Student: Which surface does the binder cover on this target, a bacterial LuxR family transcriptional regulator?

The target sequence is MKLKRRKAQQSQRRQFFTIILCPDPVAEVLLRQVLPSEFFSIKEPPSFDADLFIVEEGLLTPTEQKILRALVELGTLKAVAERLHYHPVTVKRYLRSICRKLKVKTALQATALATRLGLI

The starting 64-residue minibinder is SIYLLVKGLTKPLTFDLDMTAEEAKEMLRKFEEENPGKEDNPEYIAESHAVKAMVRFYELKEAQ

The predicted pose of the binder on its target:
Amino acid sequence: MKLKRRKAQQSQRRQFFTIILCPDPVAEVLLRQVLPSEFFSIKEPPSFDADLFIVEEGLLTPTEQKILRALVELGTLKAVAERLHYHPVTVKRYLRSICRKLKVKTALQATALATRLGLI
Amino acid sequence: SIYLLVKGLTKPLTFDLDMTAEEAKEMLRKFEEENPGKEDNPEYIAESHAVKAMVRFYELKEAQ
Repeated sequence: MKLKRRKAQQSQRRQFFTIILCPDPVAEVLLRQVLPSEFFSIKEPPSFDADLFIVEEGLLTPTEQKILRALVELGTLKAVAERLHYHPVTVKRYLRSICRKLKVKTALQATALATRLGLI
Repeated sequence: SIYLLVKGLTKPLTFDLDMTAEEAKEMLRKFEEENPGKEDNPEYIAESHAVKAMVRFYELKEAQ
């Protein structure tokens, strides 16, 4: 109690914008608990410019990575479907799952974020 | 594994999911030993506090 006033007087704190991409919900809850709120502002999508990303390995499956890499290379869902021999509806479903996992709204955002994070 | 990717740093810091709290504390010790006195660098500050939070993360996991 006695040190709180002096600490509050000393600092103008910068919060670090933080994105957590962790499919294990128990681990995600624990990560949110251990990040002090005076230092970290945990952001929800669609924020791509964060100071810290906390990412669980294996977030994207090998198939999801393949689809995103193909989308980066080919530029369209149709071309991805043709290259990988999927029905276009199947590719749409994969992209929707990928966007959910990356906490983004569009396939374009998914390719940009996955590339930035080294997931593809 | 859990990657801490901090803006401005070239390499993510990796924590294994099956790591013990003692191993995480050793990582913190090495991190601080290798980066003395960088208190005014925002990217270093973020990583430092994140590493400390990871130690608490593993401590909580072991307590359950």

Tutor: It covers an exposed strand and the hydrophobic patch beside it. The binder's first strand pairs with the target's backbone at Phe53 and Val55, while its second helix lies across the target's Phe16, Leu30, Leu31, Val34, Leu35, Phe39 and Phe40. All structures and outcomes here come from computation, not from experiment.

Student: In the binder, Ile2 grazes the target's Ile54 and Val55, and Lys7 has a salt bridge to Asp49 and a backbone hydrogen bond to Asp51. What do I2T and K7Y do together?

Tutor: Predicted binding is about the same, so the start remains the running best. Thr2 gains a backbone hydrogen bond with the target's Glu57, while Tyr7 trades the lysine's bonds for packing on Leu52. Gains and losses may cancel.

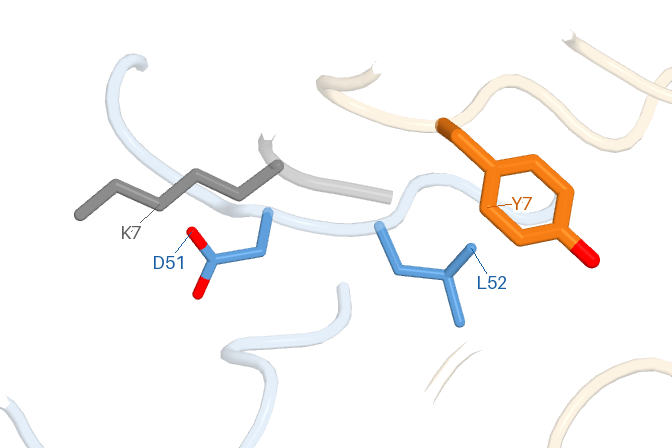
K7Y near the target's Asp51 and Leu52, with the old binder laid onto the new pose, the old side chain gray, the new one orange and target residues blue. Only one of the repeated predictions is pictured each time, with dashes for its possible hydrogen bonds; the text goes by what most predictions agree on, which may be fewer bonds.

Student: The binder's His49 rests against the target's Phe39 and Phe40. How does H49N fare?

Tutor: The calculation sees no real difference, and histidine stays. Asn49 touches both phenylalanines too, which suggests that this position does not need a ring.

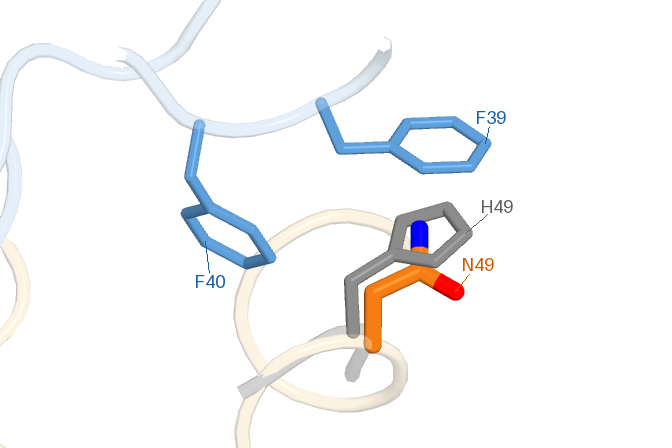
H49N beside the target's Phe39 and Phe40.

Student: Pro42, in the binder's second helix, only brushes the target's Phe16. What about P42E?

Tutor: Predicted binding is stronger, and this variant becomes the running best. Glu42 forms a salt bridge with the target's Arg14 and packs on Phe16. Glutamate probably suits the spot because its carbon stem can lie against the ring while its charged tip reaches the arginine.

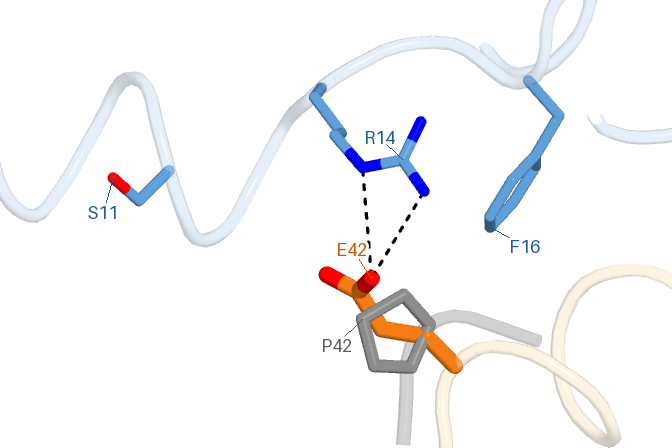
P42E with the target's Ser11, Arg14 and Phe16.

Student: In the same helix, Met54 leans on the target's Leu31. What happens with M54L?

Tutor: It is disfavored by the calculation, so methionine stays. Leu54 hardly reaches Leu31, and the binder's Leu5 slips off the target's Phe53 and Val55 side chains, although Ala50 gains contact with Phe40. A branched side chain may fit less well here than flexible methionine.

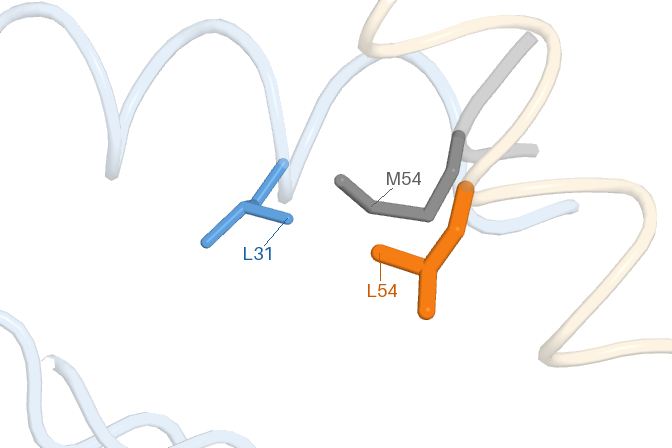
M54L next to the target's Leu31.

Student: The binder's Ala46 sits against the target's Phe16. And if it becomes isoleucine, A46I?

Tutor: That variant is predicted to bind more tightly and takes over as the running best. Ile46 keeps the Phe16 contact and also reaches the target's Asp51. The extra hydrocarbon probably fills space that alanine leaves empty.

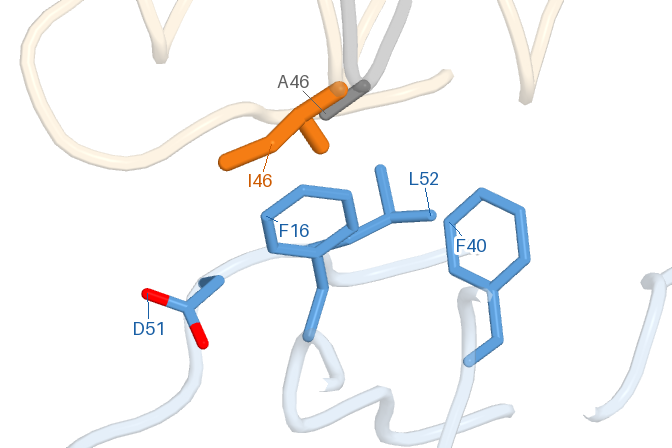
A46I among the target's Phe16, Phe40, Asp51 and Leu52.

Student: Now Ile46 touches the target's Phe16 and Asp51, while Met54 only skims Leu31. What comes of I46F with M54Y?

Tutor: A large predicted loss, and neither is kept. The model cannot place the binder reliably, so there are no new contacts to interpret. The rings may be too bulky for this face of the helix, but either mutation or both could be responsible.

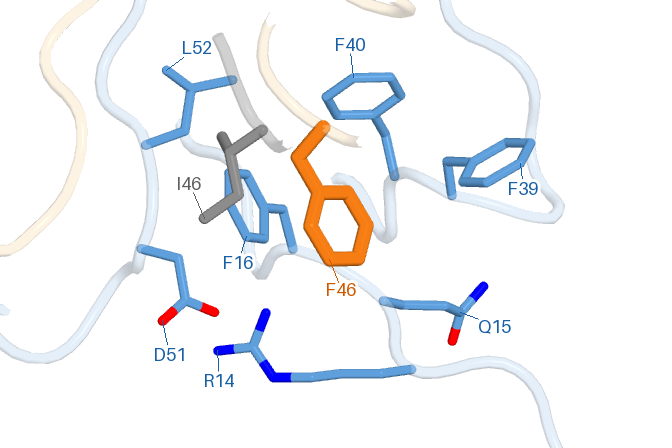
I46F with nearby target residues, including Phe16, Phe39, Phe40 and Leu52.

Student: The binder's Phe57 lies on a target helix, against Ala27, Leu30, Leu31 and Val34. How does F57L compare?

Tutor: It comes out about level in the prediction, and phenylalanine stays. Leu57 gives up Ala27, and the binder's Leu60 loses Leu30. Still, Leu57 covers Leu30, Leu31 and Val34, so a sizeable aliphatic side chain seems able to stand in for the ring.

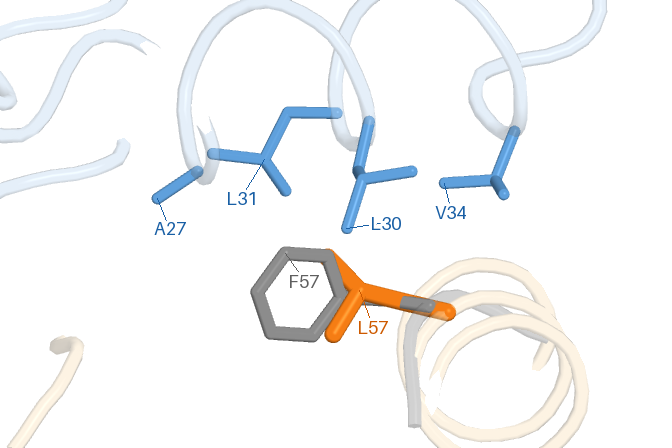
F57L against the target's Ala27, Leu30, Leu31 and Val34.

Student: And F57V, replacing that same phenylalanine on the same patch?

Tutor: Predicted binding is weaker, so the running best stands. Val57 touches only the target's Leu30 and Leu31, and new contacts elsewhere, such as the binder's Lys61 on Leu30, do not compensate. Valine is probably too short to span the patch, and its branching near the backbone suits a helix less well.

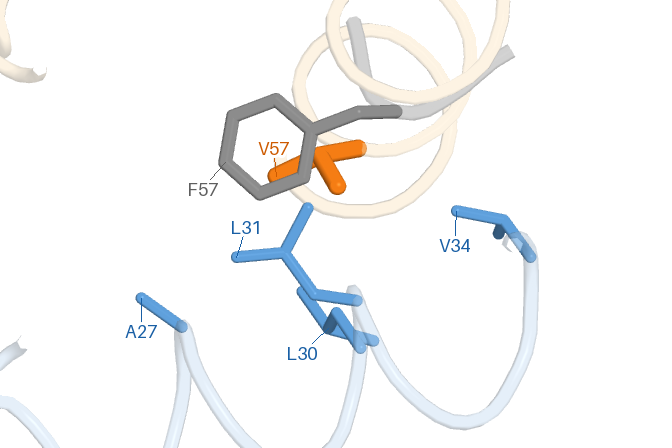
F57V with the target's Ala27, Leu30, Leu31 and Val34.

Student: The binder's Tyr3 pairs with the backbone of the target's Val55 and packs on Val55 and Glu57. Phe31, in the binder's first helix, has no lasting target contact. What of Y3T plus F31W?

Tutor: The pair is favored by the calculation, and both enter the running best. Thr3 keeps the backbone bond but loses the packing, and Trp31 also stays clear of the target, so the contacts do not explain the gain. Threonine suits strands, and tryptophan might improve the binder's own packing, but their effects cannot be separated.

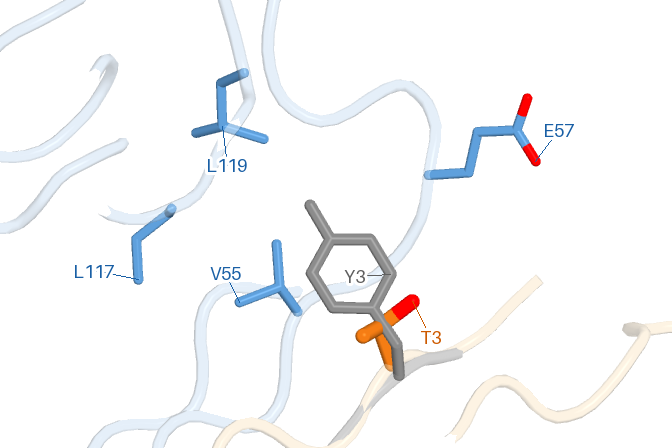
Y3T near the target's Val55, Glu57, Leu117 and Leu119.

Student: The binder's Ile2 lightly touches the target's Ile54, Val55 and Glu56, and Phe57 still spans Ala27, Leu30, Leu31 and Val34. What if I2Y and F57V come together?

Tutor: This variant is predicted to bind much more weakly and is set aside. Tyr2 reaches the target's Cys22, Ala27 and Glu56, but Val57 holds only Leu31 and Val34, and the binder's Arg56 loses its hydrogen bond to the Val34 backbone. F57V alone is already disfavored, so it probably contributes. The tyrosine's share is unclear.

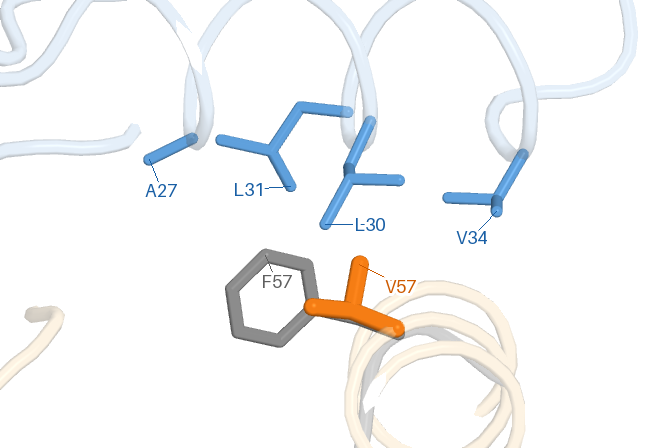
F57V, in the variant with I2Y, beside the target's Ala27, Leu30, Leu31 and Val34.

Student: On the binder's strand, Thr3 pairs with the target's Val55, while Leu5 pairs with Phe53 and packs on Phe53 and Val55. How do T3R and L5Y do?

Tutor: Predicted binding hardly moves, and neither is carried forward. Both backbone bonds persist, and Tyr5 adds packing on the target's Leu117 and a hydrogen bond to its backbone. Strand pairing uses main-chain atoms, which may be why it tolerates such different side chains.

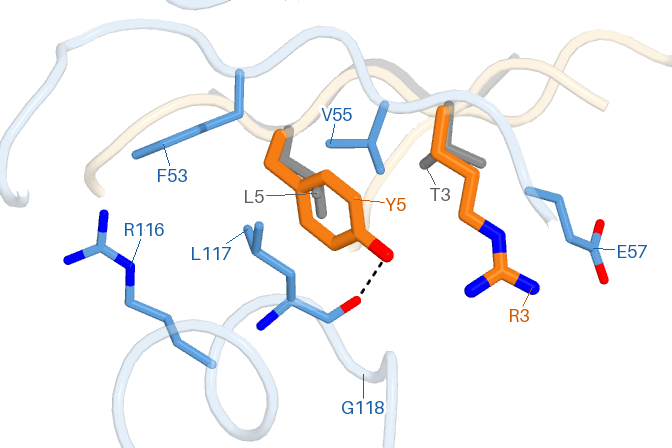
T3R and L5Y with the target's Phe53, Val55, Glu57 and Leu117.

Student: The binder's Leu4 rests on the target's Ile54, and Leu60 on Leu30 and Val34. What is the result of L4R with L60Y?

Tutor: The calculation strongly disfavors it, and both leucines stay. No dependable arrangement of the complex emerges. Arginine would put a charge against hydrophobic Ile54, and tyrosine might crowd the target's helix, but neither is tested alone.

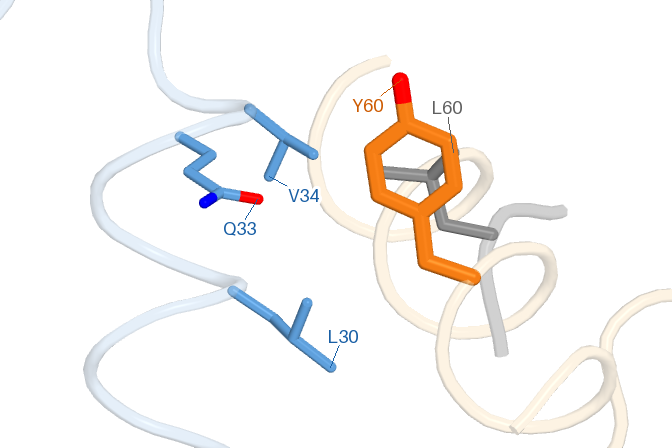
L60Y by the target's Leu30, Gln33 and Val34.

Student: The binder's Ala53 nestles against the target's Val34 and Leu35. What does A53K bring?

Tutor: Neither a predicted gain nor a loss, so alanine remains. Lys53 keeps those contacts, reaches Phe40 and hydrogen-bonds to the Val34 backbone. Meanwhile the binder's Arg56 loses its own bond to that backbone, Phe57 leaves Val34 and Leu60 leaves Leu30. The lysine appears to gain at its neighbours' expense.

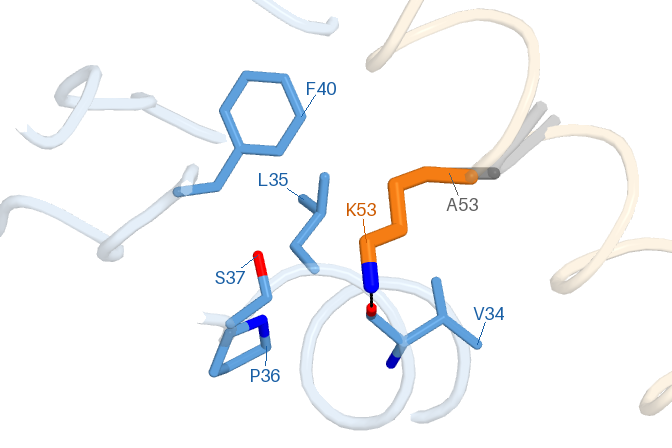
A53K with the target's Val34, Leu35, Pro36, Ser37 and Phe40.

Student: The binder's Leu5 still lies along the target's Phe53 and Val55, and Arg56 both packs on Val34 and bonds to its backbone. What about L5H with R56V?

Tutor: There is a predicted gain, and both join the running best. His5 keeps the backbone bond to Phe53 and now packs on Val55 and Leu117. Val56 touches Val34 without a hydrogen bond, so the arginine's bond looks dispensable. The Leu117 contact may help, but Tyr5 also makes it in a variant with no gain, so the cause remains uncertain.

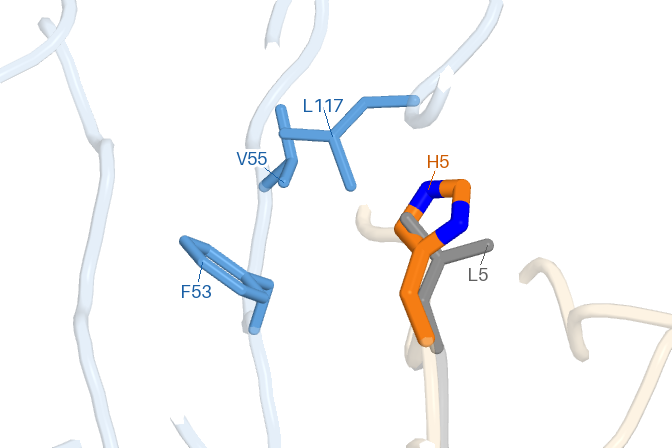
L5H beside the target's Phe53, Val55 and Leu117.

Student: With the binder's Val56 resting on the target's Val34, what does V56A do?

Tutor: The prediction is essentially unchanged, and valine is retained. Ala56 still touches Val34, although the binder's Phe57 no longer does. A small nonpolar side chain seems sufficient here.

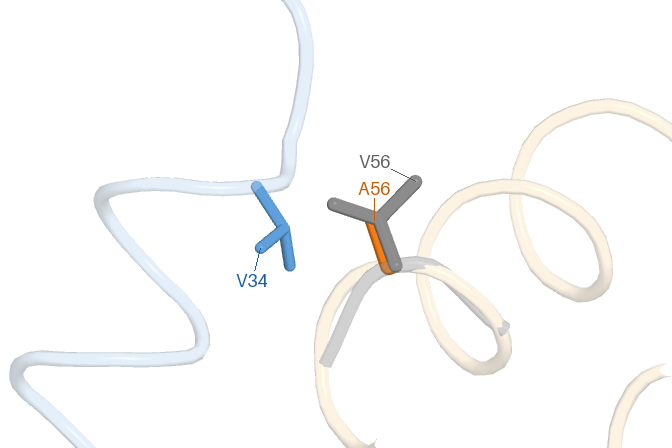
V56A next to the target's Val34.

Student: The binder's Ala50 makes only glancing contact with the target's Phe40 and Leu52. How does A50M turn out?

Tutor: Predicted binding is far weaker, and alanine stays. Met50 reaches the target's Leu35, Phe40 and Ile54, but the binder's Ile2 loses Glu56, Ile46 loses Asp51 and Ala53 loses Leu35. The longer side chain probably acts as a wedge, shifting the binder off its other contacts.

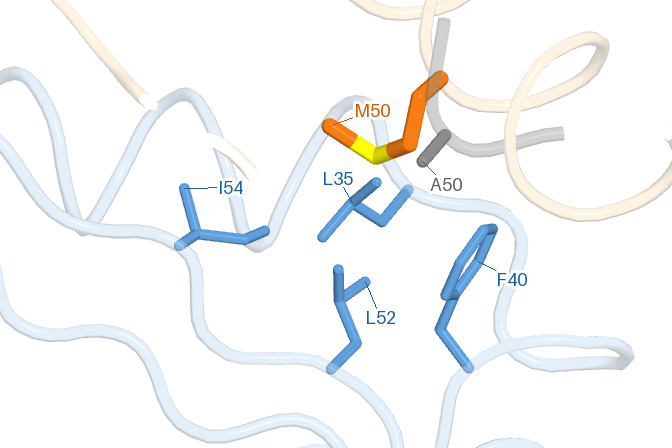
A50M among the target's Leu35, Phe40, Leu52 and Ile54.

Student: Which design is best overall?

Tutor: The one carrying Y3T, L5H, F31W, P42E, A46I and R56V. It is predicted to bind much more tightly than the start, with a confidently modelled interface.

Its sequence is SITLHVKGLTKPLTFDLDMTAEEAKEMLRKWEEENPGKEDNEEYIIESHAVKAMVVFYELKEAQ

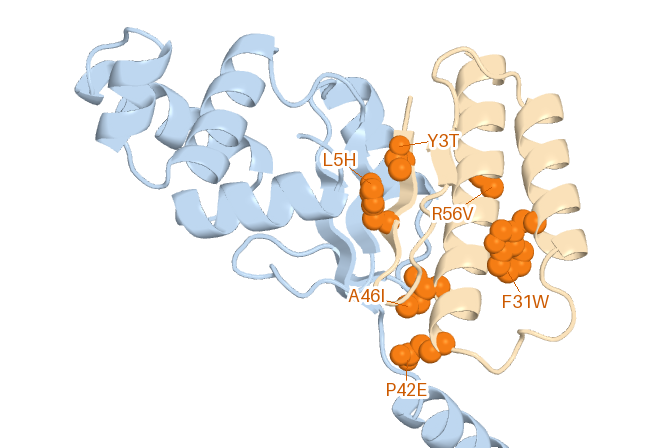
The whole final complex, with the target pale blue, the binder pale orange and side chains that differ from the start as orange spheres.

Student: So what does this target want from a binder?

Tutor: The predictions favor a strand that pairs, through binder positions 1, 3, 5 and 7, with the target's Glu57, Val55, Phe53 and Asp51. Side chains at 3 and 5 can vary, though the best design has threonine and histidine. It also keeps Leu4 on the target's Ile54 and Lys7 at Asp49.

On the binder's helix, they favor glutamate at 42 for the target's Arg14, isoleucine at 46 for Phe16, and phenylalanine or leucine at 57 for the patch around Leu30 and Leu31. Methionine is preferred to leucine at 54, histidine or asparagine serves at 49, and small side chains suffice at 53 and 56.

They argue against lengthening Ala50 to methionine, shrinking Phe57 to valine, and the pairs I46F with M54Y and L4R with L60Y. Added bulk appears useful where it fills a gap without displacing the contacts around it.